# Editing a nanobody against a Chloroflexota NIPSNAP family protein

The nanobody covers a patch of helices, strands and loops on its target, a NIPSNAP family protein from Chloroflexota. Aromatic and aliphatic side chains lie among charged ones on this surface. All structures and binding effects described here, however reasonable, are computed rather than measured.

Target sequence: MICFYSNQRKVNVIYELRIYECFAGKLSNLHDRFANHTMKLFEKQGITNIGYWVTDVGPNSNELTYILGFKDAAHRTKSWENFRNDPEWQKVFEESHADGIIVKNVRNQILIPTPYSPVK

Starting nanobody: QVQLVESGGGLVQAGGSLRLSCAASGYTDSINILGWFRQAPGKEREGVAAMIMRRGTPLYADSVKGRFTISRDKGKNTVYLQMDSLKPEDTATYYCAALLVSADGTLSFQWGQGTQVTVSS

Predicted complex (target, then binder):
Amino acid sequence: MICFYSNQRKVNVIYELRIYECFAGKLSNLHDRFANHTMKLFEKQGITNIGYWVTDVGPNSNELTYILGFKDAAHRTKSWENFRNDPEWQKVFEESHADGIIVKNVRNQILIPTPYSPVK
Amino acid sequence: QVQLVESGGGLVQAGGSLRLSCAASGYTDSINILGWFRQAPGKEREGVAAMIMRRGTPLYADSVKGRFTISRDKGKNTVYLQMDSLKPEDTATYYCAALLVSADGTLSFQWGQGTQVTVSS
């Protein structure tokens, strides 16, 4: 029956892995923006903060890795639209660039949990 | 889907001026920030000047404030970097760069091919 199986699938959230690579000396600026503003603004728009990491060992130490959660693809699309258009975010974005441009590159992946994942 | 075409680099004596341009084409409504980065041999690529396109807000690195001016053509996605009082330390490859926001909210960067600026002492 599709309805019962669909109930289990409606808790099948999607995740977005994002990796921000910063210019030399700018990672602290990005950390300040996220810690003081961006995480709260994500929650304001219904975006779930899953986790935030720095690279300890790897090819690039000047980056921020984080994961967000969304109910589904439609929720992700609408949430990013609302976030981009939020005047509070726009002010924070402009102010965070007072010392110049922070981010060199951004990569992402949209992820679905496996059935065996502890995070579902 | 966005292409960036740079021009205006060259060789100039210290104290001189150059004007760079970057024309963006394609799905240009997605461009959030448009501007210039530079990379000297043996150094990391660094931001120089950029414009937040929604409001036309200019951003400058401290090292170029007062000497460089970013501007744009109204109604076009072309930005200009006027570089005055050039110093030998400004010698670098200058890259136009755009921060793009796609319709699904995904962020990406697009880079131009680079144009060489050489400032002789």

Numbering is sequential along each chain, and residues belong to the nanobody unless labelled as the target's. The starting nanobody is the first lead, and each design edits the current lead in its binding loops, CDR1 to CDR3.

## Design 1

T57N/T106Y/F109W alters CDR2's T57, which grazes target E94, and CDR3's T106 and F109, which rest on target N108 and target V103, N105 and V106, respectively. The design underperforms in silico. Its pose is uncertain, leaving the cause open.

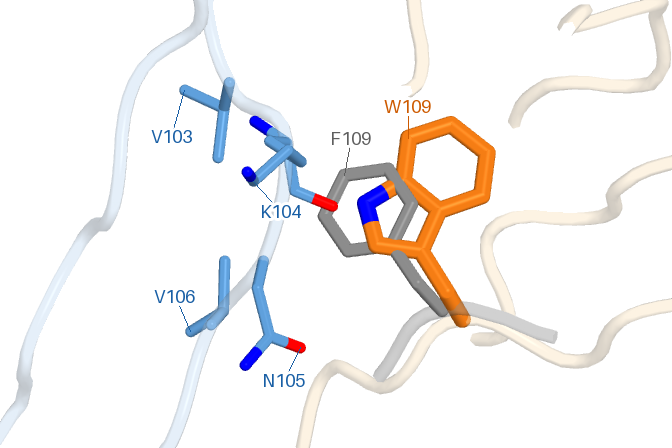
F109W beside target V103, N105 and V106, with the old side chain gray, the new one orange and target residues blue. Only one of the repeated predictions is pictured each time, with dashes for its possible hydrogen bonds; the description keeps to bonds found in a majority of the models.

## Design 2

L107Y/F109N replaces CDR3's L107, which lies against target R18 and V106, along with F109. Predicted binding is about unchanged. Y107 keeps those contacts and adds target N108, while N109 hydrogen-bonds to target N105 and V106. New polar bonds may offset lost aromatic packing.

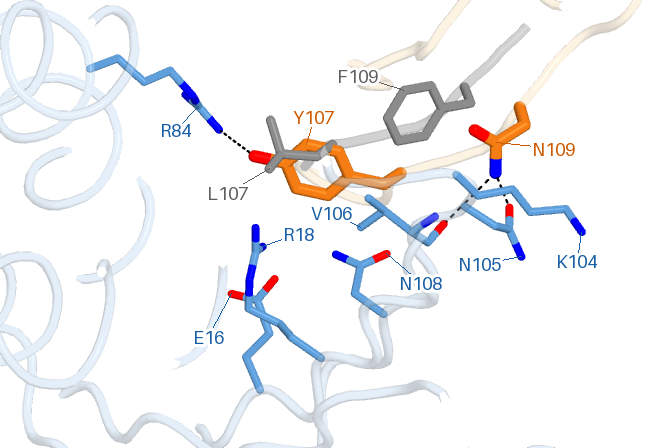
L107Y/F109N near target R18, N105, V106 and N108.

## Design 3

In CDR2, I52H/R54T changes I52, which contacts target F93 and E94, and R54, which hydrogen-bonds to target N85 and touches target Q90. A weaker binder is expected. No reliable pose emerges, but disrupted helix contacts are a possible cause.

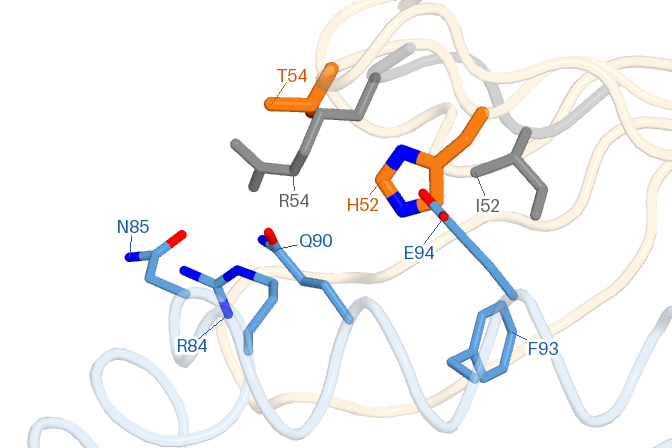
I52H/R54T near target N85, Q90, F93 and E94.

## Design 4

I33N/G105S/T106S edits CDR1's I33, which sits against target F93, CDR3's G105, which skims target R18, R76, W80 and R84, and neighbouring T106. It underperforms the current lead in silico. Its placement is unclear, though polar asparagine may suit the target's phenyl ring poorly.

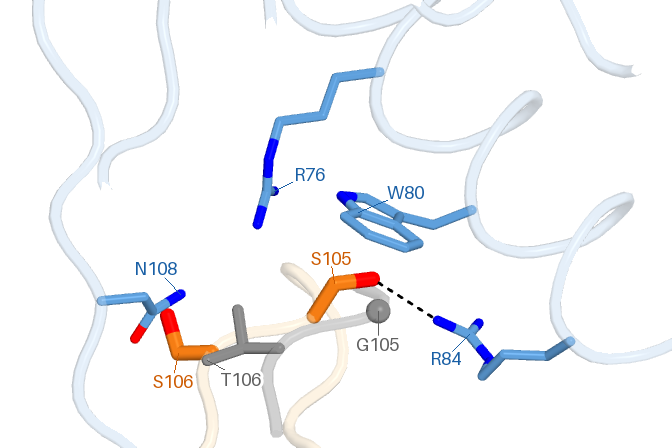
G105S/T106S near target R76, W80, R84 and N108.

## Design 5

R54W/L107F puts aromatic rings where arginine meets target N85 and Q90 and leucine meets target R18 and V106. The design performs comparably in silico. W54 trades the hydrogen bond for packing against target F93, perhaps an even exchange, and F107 keeps leucine's partners.

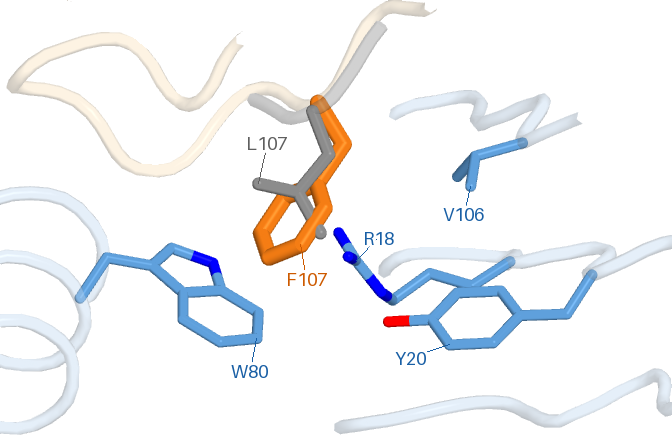
L107F near target R18, Y20, W80 and V106.

## Design 6

G105A/F109P adds a methyl group near target W80 and removes the ring beside target V103, N105 and V106. Binding is expected to stay similar. Without a dependable pose, this tolerance is unexplained.

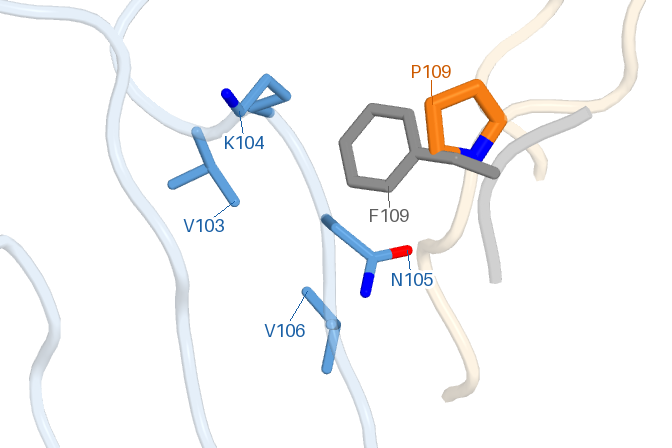
F109P beside target V103 to V106.

## Design 7

I33E/D104F replaces the isoleucine on target F93 and CDR3's D104, which holds target R76 by a salt bridge and a backbone hydrogen bond. This is expected to be a weaker binder. The geometry is unresolved, but charge beside a hydrophobic ring and a missing salt bridge could each hurt.

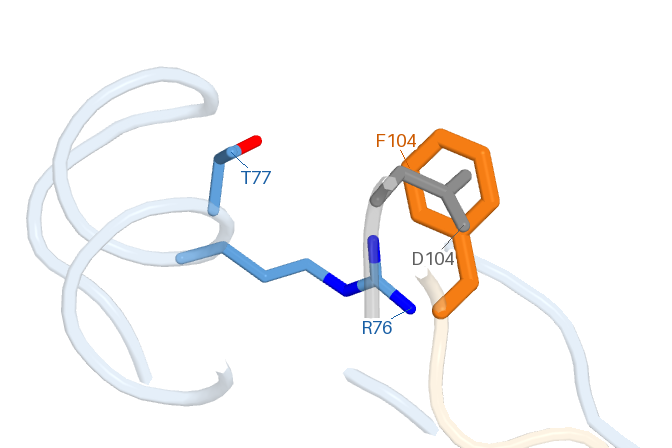
D104F beside target R76 and T77.

## Design 8

N32M/I33S changes adjacent CDR1 residues facing target F93, which N32 only brushes. In silico, it underperforms. The model cannot place it firmly, though serine probably offers the ring less than isoleucine does.

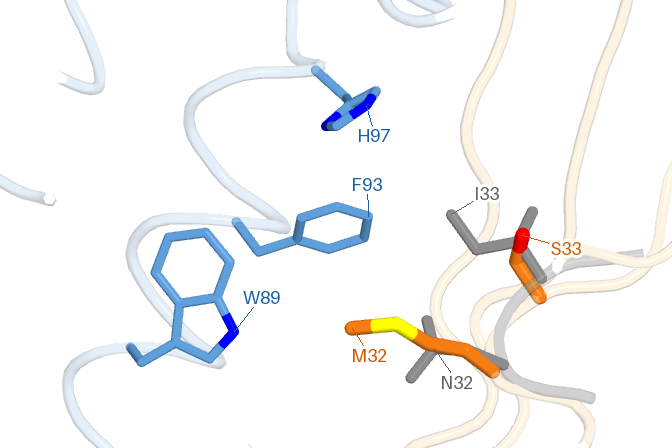
N32M/I33S near target W89, F93 and H97.

## Design 9

R55V/G105R removes CDR2's salt bridge to target E94 and replaces the glycine near target R76 and R84. Weaker binding is predicted. The pose is doubtful, and either the lost charge pair or a bulky cation among target arginines might be responsible.

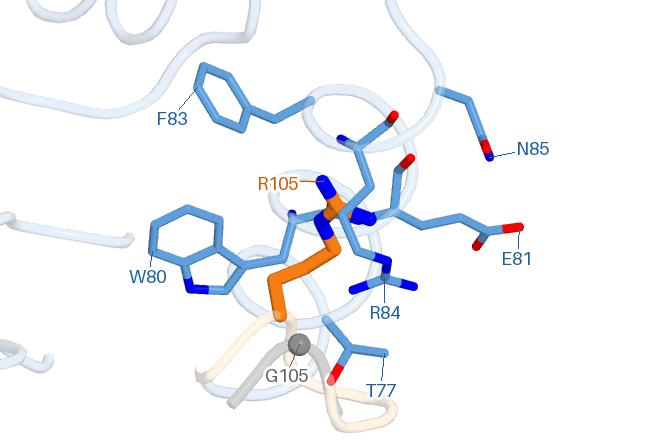
G105R, laid onto the earlier design's pose, near target W80, E81 and R84.

## Design 10

I52P/S102T/T106S alters the residues resting on target F93 and N108, plus CDR3's S102, which grazes target R84. The design underperforms in silico. Its contacts are uncertain, although reduced packing at position 52 or 106 is plausible.

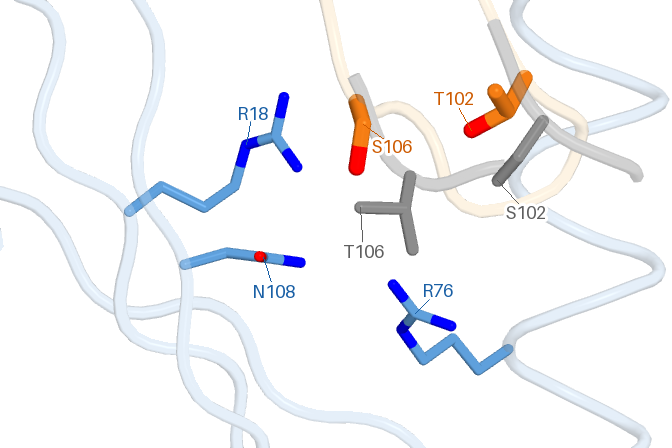
S102T/T106S near target R18, R76 and N108.

## Design 11

N32Q/F109W lengthens the amide near target F93 and enlarges the ring on target V103, N105 and V106. It is expected to be a much stronger binder and becomes the current lead.

Q32 still only brushes its partner. W109 lies against target F23, I101 and K104 and hydrogen-bonds to the backbone of target V103. The pose shifts, giving the CDR3 backbone new hydrogen bonds to target R18 and N108 and separating D62 from the like-charged target D99. The indole, a broad ring with a hydrogen-bond donor, probably contributes, but it is not tested alone and also appears in the unsuccessful design 1.

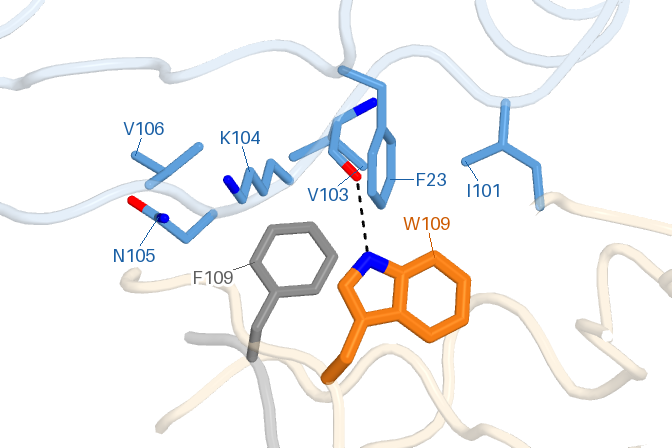
F109W near target F23, I101, V103 and K104.

## Design 12

In CDR3, L99F/D104G changes the leucine on target V103 and the aspartate whose backbone bonds to target R76 and N108. It outperforms in silico, so both edits carry forward. F99 and G104 retain these contacts, while I33 and I52 gain target H97. Closer helix packing may explain the gain.

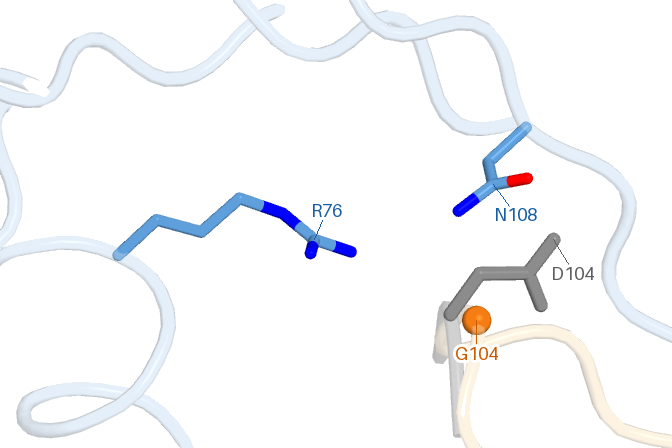
D104G beside target R76 and N108.

## Design 13

I52N/R54E/T57R rewrites CDR2, where I52 contacts target F93, E94 and H97, R54 bonds to target N85, and T57 now bonds to target E94. A much weaker binder is expected. No trustworthy pose results, but altering polarity and charge together may disrupt the fit to the helices.

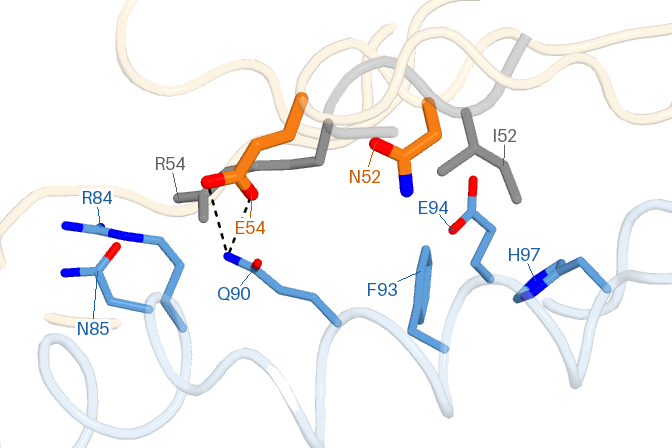
I52N/R54E near target N85, Q90, F93, E94 and H97.

## Design 14

M53Y/L107P/W109L edits CDR2's M53, which lacks steady contacts, L107, which pairs backbone to backbone with target V106, and the tryptophan on target F23 and I101. It underperforms sharply in silico. In a shifted pose, Y53 remains unengaged, P107 packs but cannot donate a backbone hydrogen bond, and L109 reaches only target K104 and N105. Both CDR3 losses probably matter.

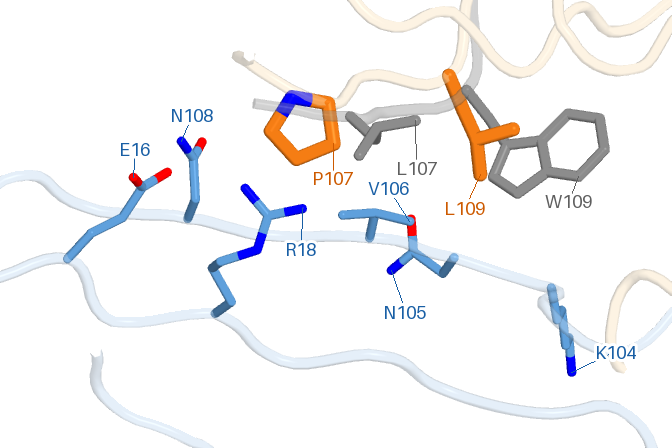
L107P/W109L near target R18, K104, N105 and V106, with the old binder laid onto the new pose.

## Design 15

T106K/W109L replaces the same tryptophan and a threonine now only skimming target V106, R107 and N108. Predicted binding is far weaker. The pose is unreliable, but losing the indole or adding charge near target R107 could contribute.

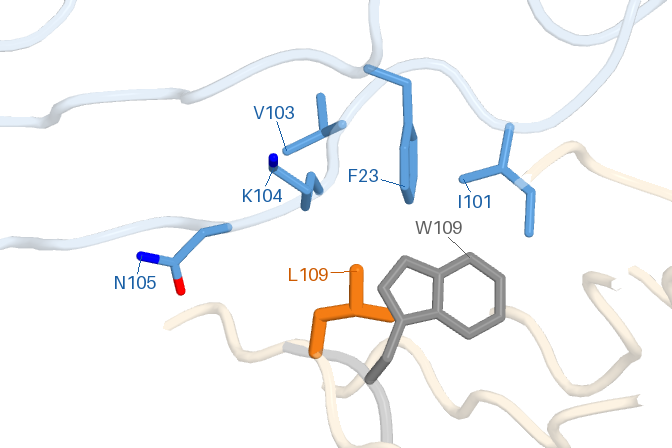
W109L near target F23, I101, V103 and K104.

## Design 16

P58T/G104D/L107A changes a CDR2 proline without steady contacts, restores aspartate near target R76 and trims the leucine on target V106. It roughly matches the current lead in silico and is not kept. D104 and A107 preserve the backbone bonds, suggesting that their side chains are secondary, while R54 loses its bond to target N85.

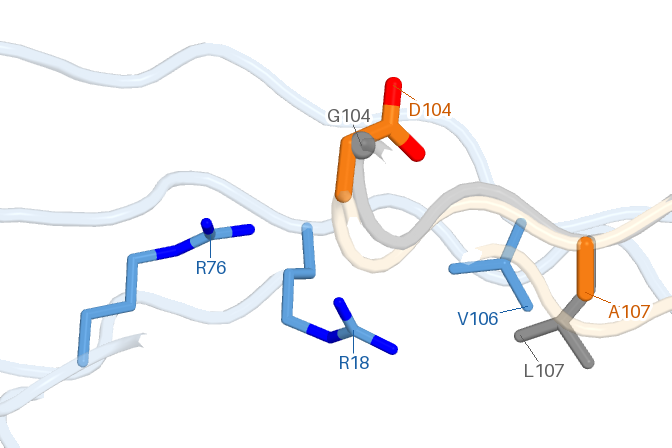
G104D/L107A near target R18, R76 and V106.

## Design 17

G105S/T106M enlarges the glycine whose backbone bonds to target R18 and the loosely engaged threonine beside it. The design is expected to be a much weaker binder. S105 adds hydrogen bonds to target E16 and R76, and M106 grazes target N108. However, G104 loses its backbone bonds and W109 leaves target F23, so loop displacement may outweigh the new contacts.

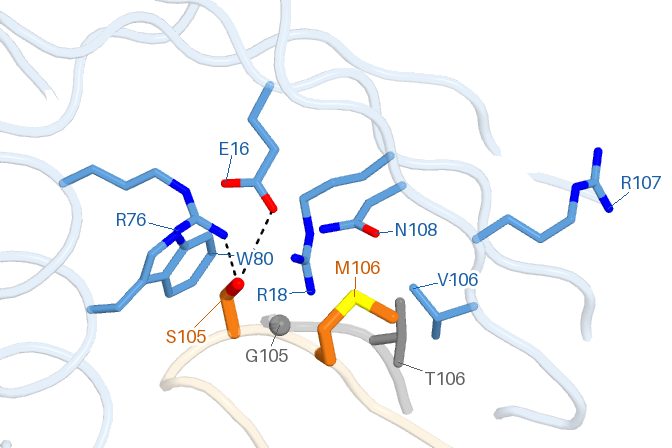
G105S/T106M near target E16, R18, R76, W80 and N108.

## Design 18

S30G/T57S/L107A shortens a CDR1 serine without steady contacts, the threonine on target E94 and the leucine on target V106. It outperforms the current lead in silico and replaces it. G30 stays unengaged, and S57 and A107 keep their predecessors' interactions, so the contacts do not explain the gain.

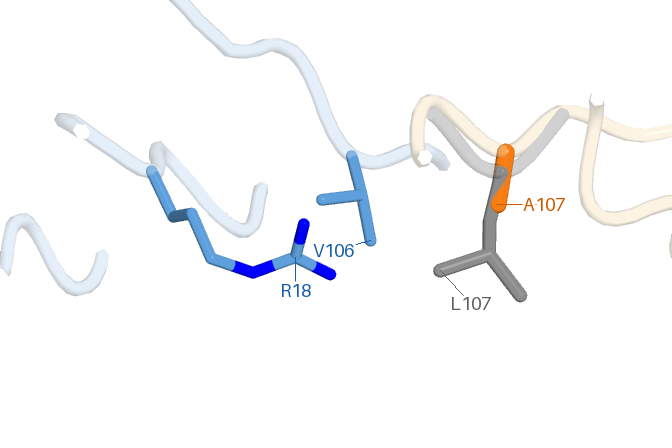
L107A beside target R18 and V106.

## What the target asks of a binder

Design 18 is the best overall and is expected to be a much stronger binder than the start. It carries S30G/N32Q/T57S/L99F/D104G/L107A/F109W, and its interface is modelled with confidence.

Final nanobody: QVQLVESGGGLVQAGGSLRLSCAASGYTDGIQILGWFRQAPGKEREGVAAMIMRRGSPLYADSVKGRFTISRDKGKNTVYLQMDSLKPEDTATYYCAAFLVSAGGTASWQWGQGTQVTVSS

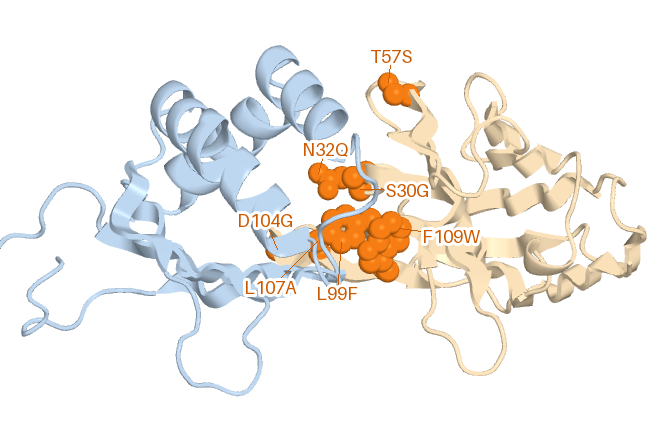
The final complex, with the target pale blue, the binder pale orange and side chains that differ from the start as orange spheres.

Because edits come in groups, individual preferences are inferred. At the target's loops, the predictions favor tryptophan at 109, covering target F23 and I101 and bonding to the backbone of target V103, with hydrophobic support from framework F37 and CDR3's F99. Along the helices, they favor hydrophobic I33 and I52 against target F93 and H97, with positive R55 and a small hydroxyl side chain at 57 facing target E94.

CDR3 meets target R18, R76, V106 and N108 largely through its backbone. Glycine or aspartate serves at 104, glycine is the safest choice at 105, and alanine suffices at 107. The predictions disfavor designs with polar residues at 33 or 52, proline at 52 or 107, serine or arginine at 105, any tested replacement of T106, or leucine in place of W109.